# Mutating an antibody Fv against yeast YLR179C

The starting design was an antibody Fv with no settled place on its target, the uncharacterized Saccharomyces cerevisiae protein YLR179C: modelling could not say reliably how the two sat together. Every structure and outcome described here was predicted by computer, and none was measured.

Target sequence: MSSAIVAKLNKEDIIKDTVKDLAFEILGELSVSYVDSDDIKLGNPMPMEATQAAPTIKFTPFDKSQLSAEDKLALLMTDPDAPSRTEHKWSEVCHYIITDIPVEYGPGGDIAISGKGVVRNNYIGPGPPKNSGYHRYVFFLCKQPKGADSSTFTKVENIISWGYGTPGAGAYDYIKENNLQLVGANYYMVENTTVDFNYDM

Starting design: VH: QVQLVQSGAEVKKPGSSVKVSCKASGYTFTSYYMHWVRQAPGQGLEWIGAINPDSGIFAYNQKFQGRATITADKSTSTAYMELSSLRSEDTAVYYCAKDFYGLRRGFDHWGQGTLVTVSS VL: QIQLTQSPSSLSASVGDRVTITCSASSSVKYMYWYQQKPGKAPKAWIYYAYNRAYGVPSRFSGSGSGTDYTLTISSLQPEDFATYYCQQYHRYPLTFGGGTKVEIK

Modelled complex:
Amino acid sequence: MSSAIVAKLNKEDIIKDTVKDLAFEILGELSVSYVDSDDIKLGNPMPMEATQAAPTIKFTPFDKSQLSAEDKLALLMTDPDAPSRTEHKWSEVCHYIITDIPVEYGPGGDIAISGKGVVRNNYIGPGPPKNSGYHRYVFFLCKQPKGADSSTFTKVENIISWGYGTPGAGAYDYIKENNLQLVGANYYMVENTTVDFNYDM
Amino acid sequence: QVQLVQSGAEVKKPGSSVKVSCKASGYTFTSYYMHWVRQAPGQGLEWIGAINPDSGIFAYNQKFQGRATITADKSTSTAYMELSSLRSEDTAVYYCAKDFYGLRRGFDHWGQGTLVTVSS
Amino acid sequence: QIQLTQSPSSLSASVGDRVTITCSASSSVKYMYWYQQKPGKAPKAWIYYAYNRAYGVPSRFSGSGSGTDYTLTISSLQPEDFATYYCQQYHRYPLTFGGGTKVEIK
């Protein structure tokens, strides 16, 4: 269950690079899917063009008792590898923020994440620079503090370094500053293989 | 914050040339395409061409091939569009517009526009 | 090249009305975009990749469609929505725009 997810995140340095010293417990499976594609499977490569429209995102708790009807969830999407895995002057890039997502179960026992809550930052699909290799695109699902006023959550007004002004700042700083509790994660990888102004596409 | 600041309005005679500049700030200039679009008075939008400022690779609308030259100067983060052999029907507002590199996302920021008037 | 036909070319509607603008492509496209332009101003990104709202676009705006037929819908028209709306395809070069739809508030 959660141990396999954590092991994969550790192996690919997601914990070291983005979660750092945050206390967390993975409470379920975060499903991310794009039109005409299968669900994301922890670190698989994805074609850049397939990731440009906002994905369908769902969460399936391992144990429903760990989320109550009064809980609100937040979804974060970040790229820690800007402009590349070895150069971080633009890191992290904020790609999506949704807050105030209700805990409401669908027919399949999952919680709809996308299309719910309040979009704080609109989806921006992966856009790694050419010749920068694969970038990791990381989704975090968080539980909001009980009774929190989300209008006081940090406003991310620049996607570069999530607007904190310090290279490498991003999801960790947002989670910590707003007292969010990390409960789900998933990621995929994208590289830019496009040809400039290709008329044959 | 992203800004695209264009050069000032120009009045030109038929047969001459005009060169419009677009200075970019607030983002990495070489990571995004720069497009040029024009709008004649009371008319719609027309794509002129684009450049990848990093590689210098470019495309033109065939309508402007032979008359349009699109360039970029990485050191000043400035794109240029030059239109030669001007005619009265080239009177328009000329816009630069930024596009996310290689992703076909459309134009997320536009310059303020440069009015070019071609009068005899 | 791909021609885009917008309909209607202009319309007048009351505050609170549902407004639908259509964009028909001469051949199938994967990538359709919408821009809002107010008089005397540069266009603004409005809807990208058919249905994603650009930053700051009110939730009353939605985009839909695929293939050759795309729509922009305003669910409850507001006075500040007075503008011309353009569709644009990014499937094939040269990039092309629709002729625009001017929306007037009565």
């Amino acid at each position: 269950m959660s141990s396999a997810i954590v092991a994969k995140l550790n192996k690919e340095d997601i914990i070291k690079d983005t979660v750092k010293d945050l206390a967390f417990e993975i409470l379920g499976e975060l499903s991310v899917s794009y039109v005409d594609s299968d669900d994301i499977k922890l670190g698989n490569p994805m074609p850049m063009e397939a990731t440009q429209a906002a994905p369908t995102i769902k969460f399936t708790p391992f144990d429903k008792s760990q989320l109550s009807a009064e809980d609100k969830l937040a979804l974060l999407m970040t790229d820690p590898d800007a402009p590349s895995r070895t150069e971080h002057k633009w890191s992290e890039v904020c790609h999506y923020i949704i807050t105030d997502i209700p805990v409401e179960y669908g027919p399949g026992g999952d919680i709809a994440i996308s299309g719910k809550g309040v979009v704080r930052n609109n989806y921006i699909g992966p856009g790694p620079p050419k010749n920068s290799g694969y970038h990791r695109y990381v989704f975090f699902l968080c539980k909001q503090p009980k009774g929190a006023d989300s209008s006081t959550f940090t406003k991310v007004e620049n996607i570069i370094s999530w607007g904190y002004g310090t290279p490498g700042a991003g999801a960790y700083d947002y989670i910590k500053e707003n007292n969010l509790q990390l409960v789900g994660a998933n990621y995929y990888m994208v590289e830019n293989t496009t040809v400039d102004f290709n008329y044959d596409m | 914050q992203v800004q695209l600041v264009q050069s000032g309005a120009e009045v030109k005679k038929p047969g001459s040339s005009v060169k419009v500049s677009c200075k970019a700030s607030g983002y990495t200039f070489t990571s995004y395409y720069m497009h040029w679009v024009r709008q004649a008075p009371g008319q719609g939008l027309e794509w002129i061409g684009a450049i990848n400022p990093d590689s210098g690779i470019f495309a033109y609308n065939q309508k402007f091939q032979g008359r349009a030259t699109i360039t970029a100067d990485k050191s000043t983060s400035t794109a240029y569009m030059e239109l030669s052999s001007l005619r009265s029907e080239d009177t328009a507002v000329y816009y630069c517009a930024k596009d996310f590199y290689g992703l076909r996302r459309g134009f997320d920021h536009w310059g303020q526009g440069t009015l070019v008037t071609v009068s005899s | 090249q791909i021609q885009l036909t917008q309909s209607p070319s202009s319309l007048s509607a009351s505050v609170g009305d549902r407004v639908t603008i259509t964009c028909s492509a001469s051949s199938s496209v994967k990538y359709m975009y919408w821009y809002q332009q107010k008089p005397g101003k540069a266009p603004k990104a409005w809807i990208y990749y058919a249905y994603n709202r650009a930053y700051g676009v009110p939730s009353r705006f939605s985009g839909s469609g695929s293939g050759t037929d795309y729509t922009l819908t305003i669910s409850s028209l507001q006075p500040e929505d007075f503008a011309t709306y353009y569709c644009q395809q990014y499937h094939r070069y040269p990039l092309t725009f629709g002729g625009g739809t001017k929306v007037e508030i009565k």

HC and LC mark residues of the binder's heavy and light chains, numbered sequentially along each chain rather than by an antibody scheme. Each trial mutated the best design so far, called the incumbent, and was judged against it.

## Trial 1: LC R53H

LC R53H, in CDR-L2, was predicted to be neutral. The histidine lay against target E157, and their backbones shared a hydrogen bond. Such a bond does not require a particular side chain, and the unsettled starting pose offered no arginine contacts for comparison. The starting design remained the incumbent.

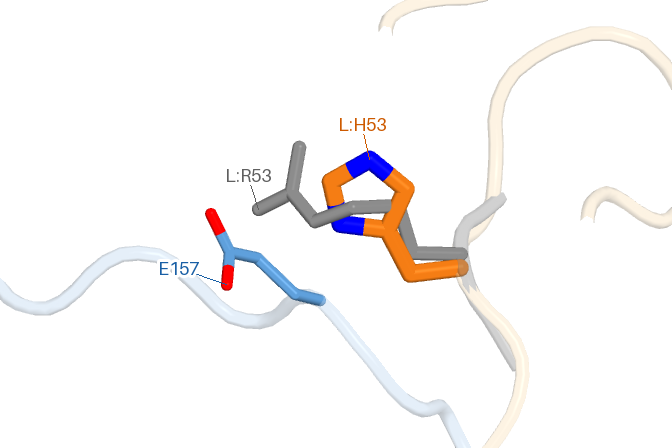
LC R53H beside target E157, with the old binder laid onto the new pose, the old side chain in gray, the new one in orange and the target in blue. Each close-up shows one of several predicted models, with close polar atoms joined by dashes; the discussion ignores those that don't recur across predictions.

## Trial 2: HC I57D and A59L

Pairing HC I57D with HC A59L in CDR-H2 left the ranking about the same. One mutation replaced a hydrophobic side chain with an acid, and the other enlarged a small one. The binder could not be placed reliably before or after, so contacts offered no explanation. Neither mutation was kept.

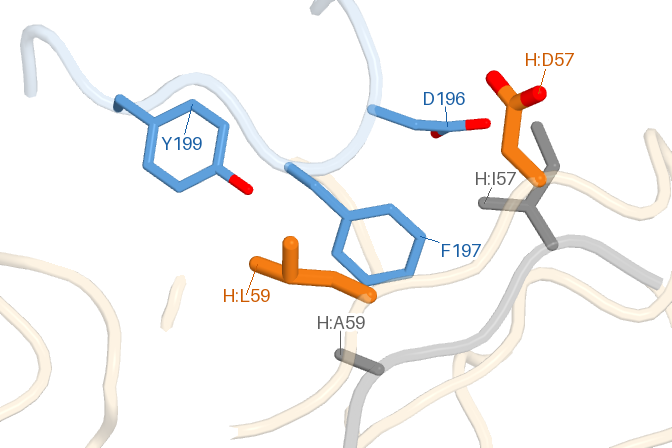
HC I57D and A59L with target D196, F197 and Y199.

## Trial 3: HC I57M and A59Y

With HC I57M and HC A59Y, the design ranked worse. Methionine kept position 57 hydrophobic, while tyrosine put a bulky ring where alanine had only a methyl group. The pose stayed uncertain, and the loss could not be assigned to either mutation. Both were dropped.

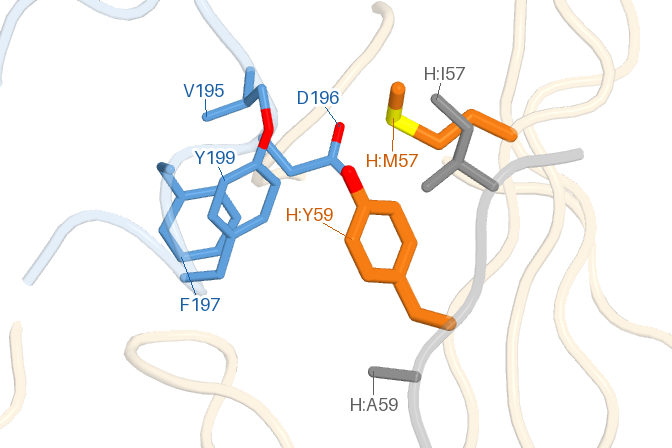
HC I57M and A59Y with target V195, D196, F197 and Y199.

## Trial 4: HC I57N and F58T

Predicted binding was stronger with HC I57N and HC F58T, both in CDR-H2. Where the incumbent had lacked a dependable pose, this variant set HC N57 against target D196 and hydrogen-bonded to it. HC T58 just grazed target F197.

An asparagine amide can donate a hydrogen bond to a carboxylate. Isoleucine and methionine side chains cannot, and aspartate would bring a like charge. That made N57 a plausible contributor, although removing the large phenylalanine next door may also have helped the loop settle. The mutations shared the credit, and both entered the new incumbent.

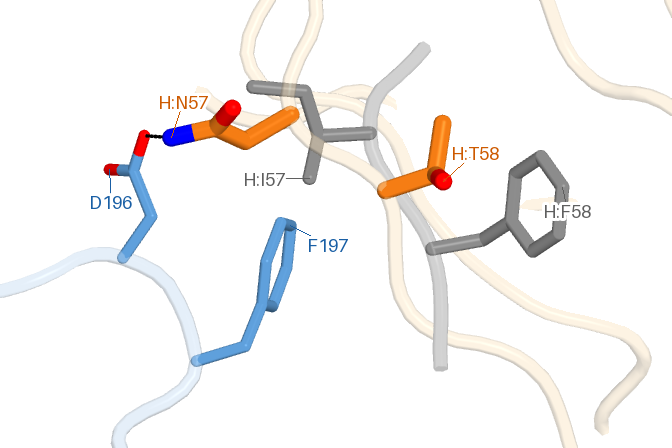
HC I57N and F58T with target D196 and F197.

## Trial 5: LC Y55S

LC Y55S, in CDR-L2, made no real difference to the ranking. The tyrosine had rested against target N158, which the shorter serine hardly reached. Elsewhere, HC Y101 gained contact with target W90, while HC F100 lost contact with target I159, among other shifts. Either the ring contributed little or the changes balanced out. The tyrosine stayed.

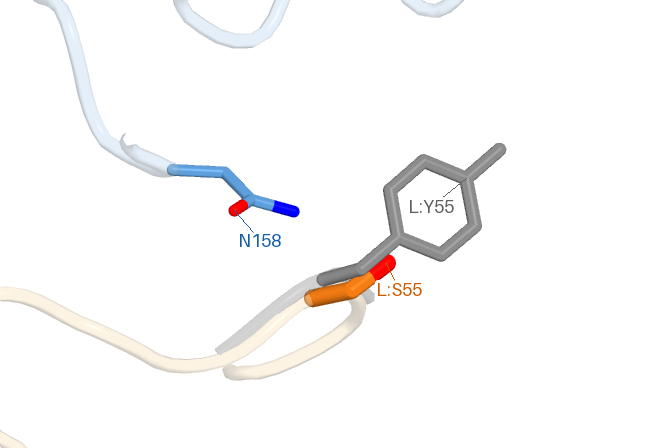
LC Y55S beside target N158.

## Trial 6: HC N57Y

The HC N57Y variant ranked far worse. Asparagine had nestled against target D196 and hydrogen-bonded to it; with tyrosine, the binder no longer had a reliable pose. This single mutation showed that position 57 mattered in its own right. Tyrosine can also donate a hydrogen bond, but its hydroxyl sits at the end of a large, rigid ring, which probably did not fit here. Asparagine was retained.

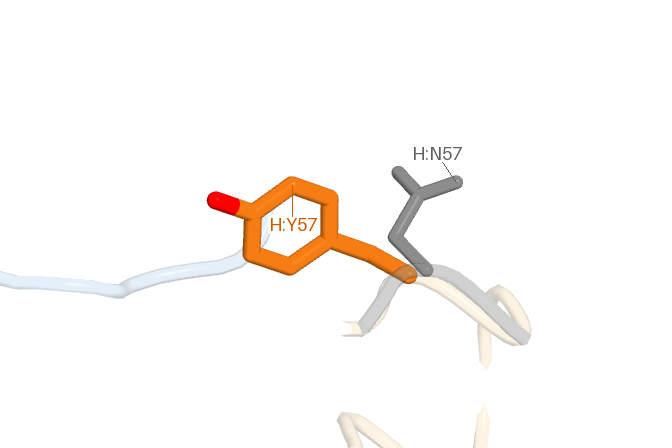
HC N57Y, with the old binder laid onto the new pose and no target residue close enough to draw.

## Trial 7: HC N52H and N57I

Together, HC N52H and HC N57I were predicted to be strongly deleterious. Both CDR-H2 asparagines had touched and hydrogen-bonded to target D196, and without them the pose became uncertain. Isoleucine has no side-chain donor, and histidine is bulkier than asparagine, with different bonding geometry. Disruption of the polar cluster around D196 was the likely cause, though each mutation's share was unknown. The incumbent stood.

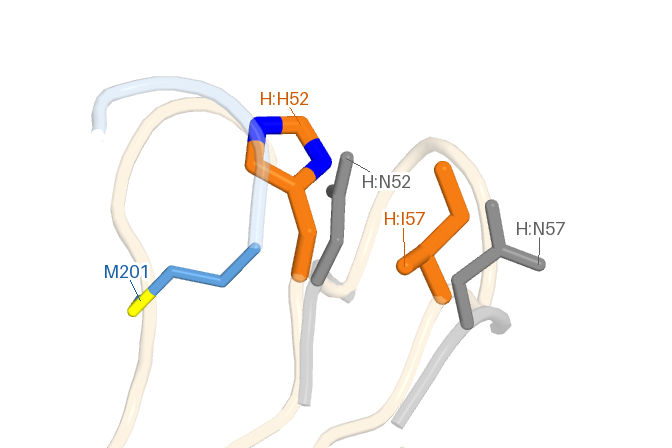
HC N52H and N57I with target M201, the old binder laid onto the new pose.

## Trial 8: LC K30Q

LC K30Q, in CDR-L1, ranked better. The lysine had made no consistent contact with the target, whereas glutamine brushed target Q52. HC L103 also came to rest against Q52, and LC Y31 gained a hydrogen bond to the backbone of target Y123.

Since the direct contact was so light, the benefit may have come from a shorter, uncharged side chain letting nearby residues sit closer to the target. The mutation was carried forward.

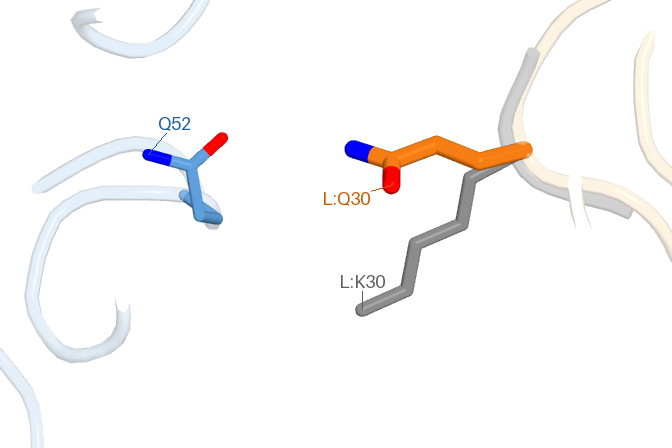
LC K30Q beside target Q52.

## Trial 9: LC H91V

Predicted binding was weaker after LC H91V, in CDR-L3. Histidine had only skimmed target Y199, and valine made similarly faint contact with target Y199, D200 and M201. The larger changes lay elsewhere. HC S31 lost its backbone hydrogen bond with target K130, and HC Y101 lost its contact with target P129 and its hydrogen bond to target Y137.

New contacts, including HC Y27 against target W90, apparently did not compensate. The branched valine may have altered the loop and shifted how the Fv sat. It was not kept.

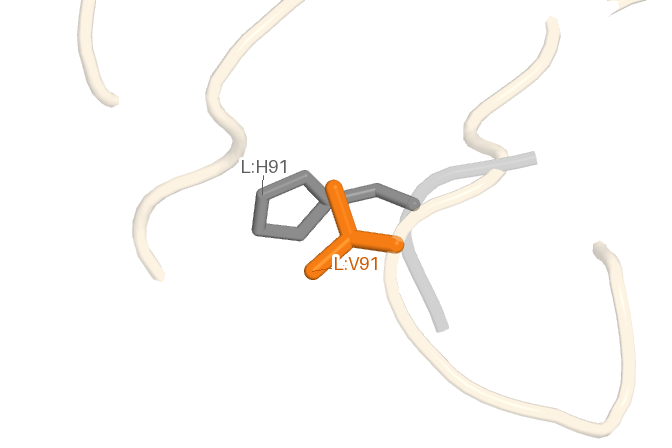
LC H91V, with no target residue near enough to draw.

## Trial 10: HC R104E

Reversing a charge in CDR-H3 with HC R104E was predicted to be neutral. Arginine had hydrogen-bonded to the backbone of target Y199, while glutamate made only glancing contact with target M201. HC Y101 traded its contacts with target D79 and V93 for target I160. HC R105 gained a hydrogen bond to target Q52, and HC Y33 lost its bond to the backbone of target F197. These exchanges seemed to cancel, and the incumbent was unchanged.

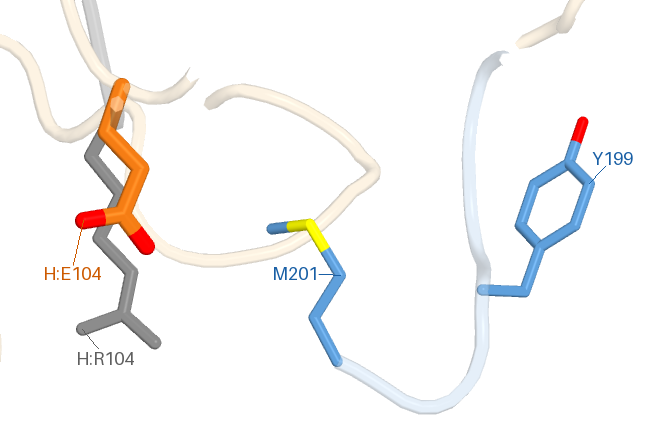
HC R104E with target Y199 and M201.

## Trial 11: HC R104D

HC R104D ranked slightly better. The arginine's hydrogen bond to the backbone of target Y199 disappeared, and aspartate found no lasting partner on the target. HC Y101 also lost contacts with target D79, V93 and P129.

These losses did not explain the gain, nor did charge alone, since glutamate had been neutral. The shorter side chain may have suited the shape of the loop, but that was only an inference. Aspartate joined the incumbent.

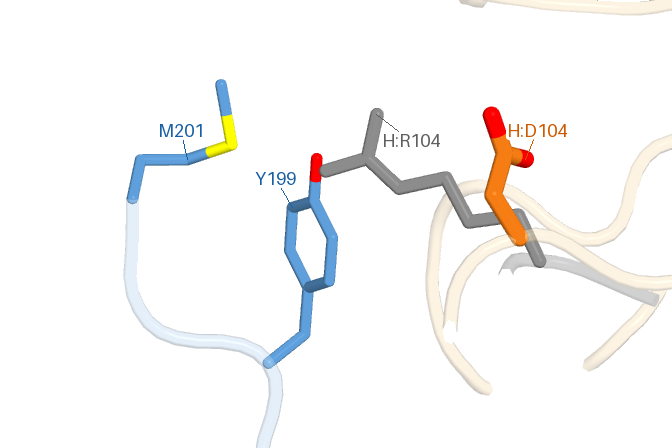
HC R104D with target Y199 and M201.

## Trial 12: LC H91F

With LC H91F, predicted binding was essentially unchanged. In this incumbent the histidine had no persistent target contact, and phenylalanine lightly touched target Y199 and M201. HC R105 picked up contacts with target Q52 and M201, while hydrogen bonds from HC T30 to target N131 and from LC Y48 to target N158 were lost.

Set beside valine, this suggested that a flat ring was better tolerated here than a small branched side chain, although the two were tried on different incumbents. Histidine stayed.

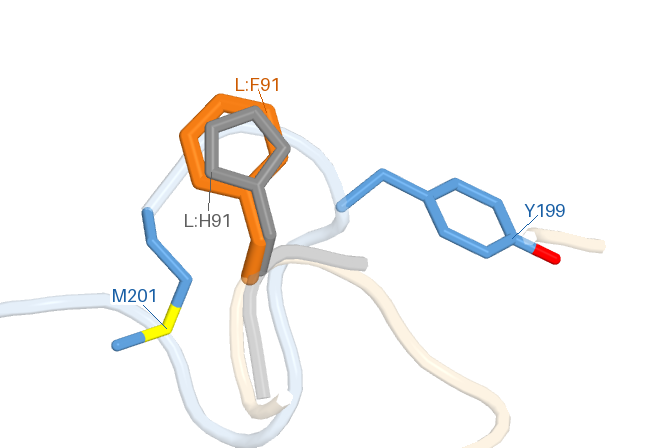
LC H91F with target Y199 and M201.

## Trial 13: LC A54V

LC A54V, in CDR-L2, was predicted to be deleterious. Alanine and valine each made only marginal contact with target N158. However, the framework residue LC Y48 lost its hydrogen bond to N158 and its contact with target I159, and HC Y33 lost its bond to the backbone of target F197. The extra bulk may have nudged the interface out of place, despite new contacts such as HC N57 against F197. Alanine was retained.

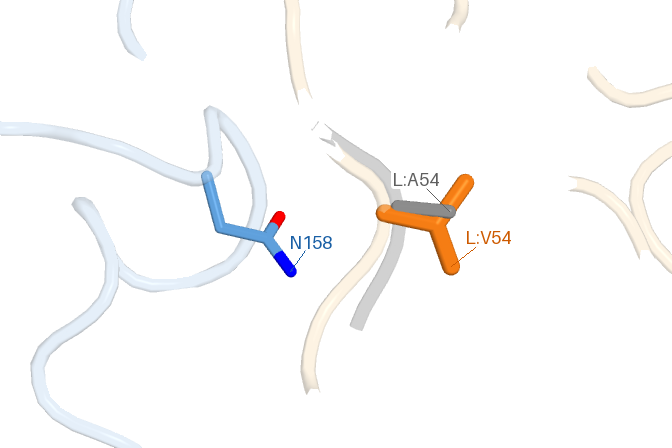
LC A54V beside target N158.

## Trial 14: HC F100I

The design ranked worse with HC F100I, in CDR-H3. The phenylalanine ring had leaned on target I160, whereas isoleucine kept no regular contact with the target. LC R53 also stopped resting against target E157. Gains elsewhere, including a hydrogen bond from HC T28 to target E87, did not rescue the ranking. Isoleucine is hydrophobic too, so the ring's reach and shape probably made the difference. Phenylalanine stayed.

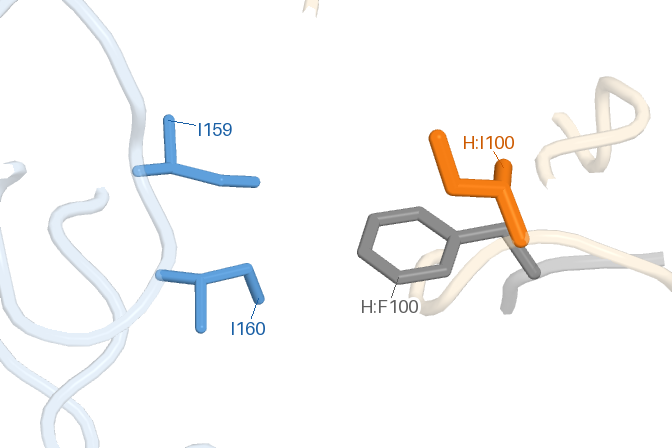
HC F100I with target I159 and I160.

## The final design

The best design carried HC I57N, F58T and R104D together with LC K30Q. It ranked far better than the start, and its interface was predicted with moderate confidence.

Final design: VH: QVQLVQSGAEVKKPGSSVKVSCKASGYTFTSYYMHWVRQAPGQGLEWIGAINPDSGNTAYNQKFQGRATITADKSTSTAYMELSSLRSEDTAVYYCAKDFYGLDRGFDHWGQGTLVTVSS VL: QIQLTQSPSSLSASVGDRVTITCSASSSVQYMYWYQQKPGKAPKAWIYYAYNRAYGVPSRFSGSGSGTDYTLTISSLQPEDFATYYCQQYHRYPLTFGGGTKVEIK

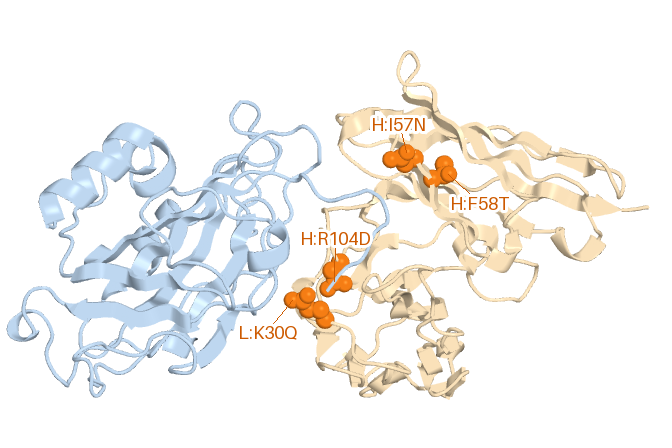
The whole final complex, with the target in pale blue, the binder in pale orange and the side chains that differ from the start as orange spheres.

## What this target wants from a binder

The predictions favored compact hydrogen-bond donors around target D196. HC N52, S55 and N57 filled that role, joined by the hydroxyl of HC Y33. Next door, target F197 lay against HC Y33, A50 and A59 and LC Y93, a mix of rings and small side chains. CDR-H1 added hydrogen bonds to target K89, K130 and N131, largely through its backbone.

Along target E157 to I160, the modelled interface relied mostly on aromatic residues: HC F100 against I160, and LC Y48 and Y49 against I159, with LC R53 forming a salt bridge to E157. Near target Q52, the predictions preferred glutamine to lysine at LC 30, where it hydrogen-bonded to the Q52 backbone in the final model. Aspartate at HC 104 was only a slight preference, and many of the contacting residues were never varied.

The predictions argued most strongly against a bulky ring at HC 57 and against replacing HC N52 and N57 together. They also disfavored valine at LC 54 and LC 91 and isoleucine at HC 100. The favored binder kept LC 54 small, kept rings at LC 91 and HC 100, and met target D196 with short, uncharged polar side chains.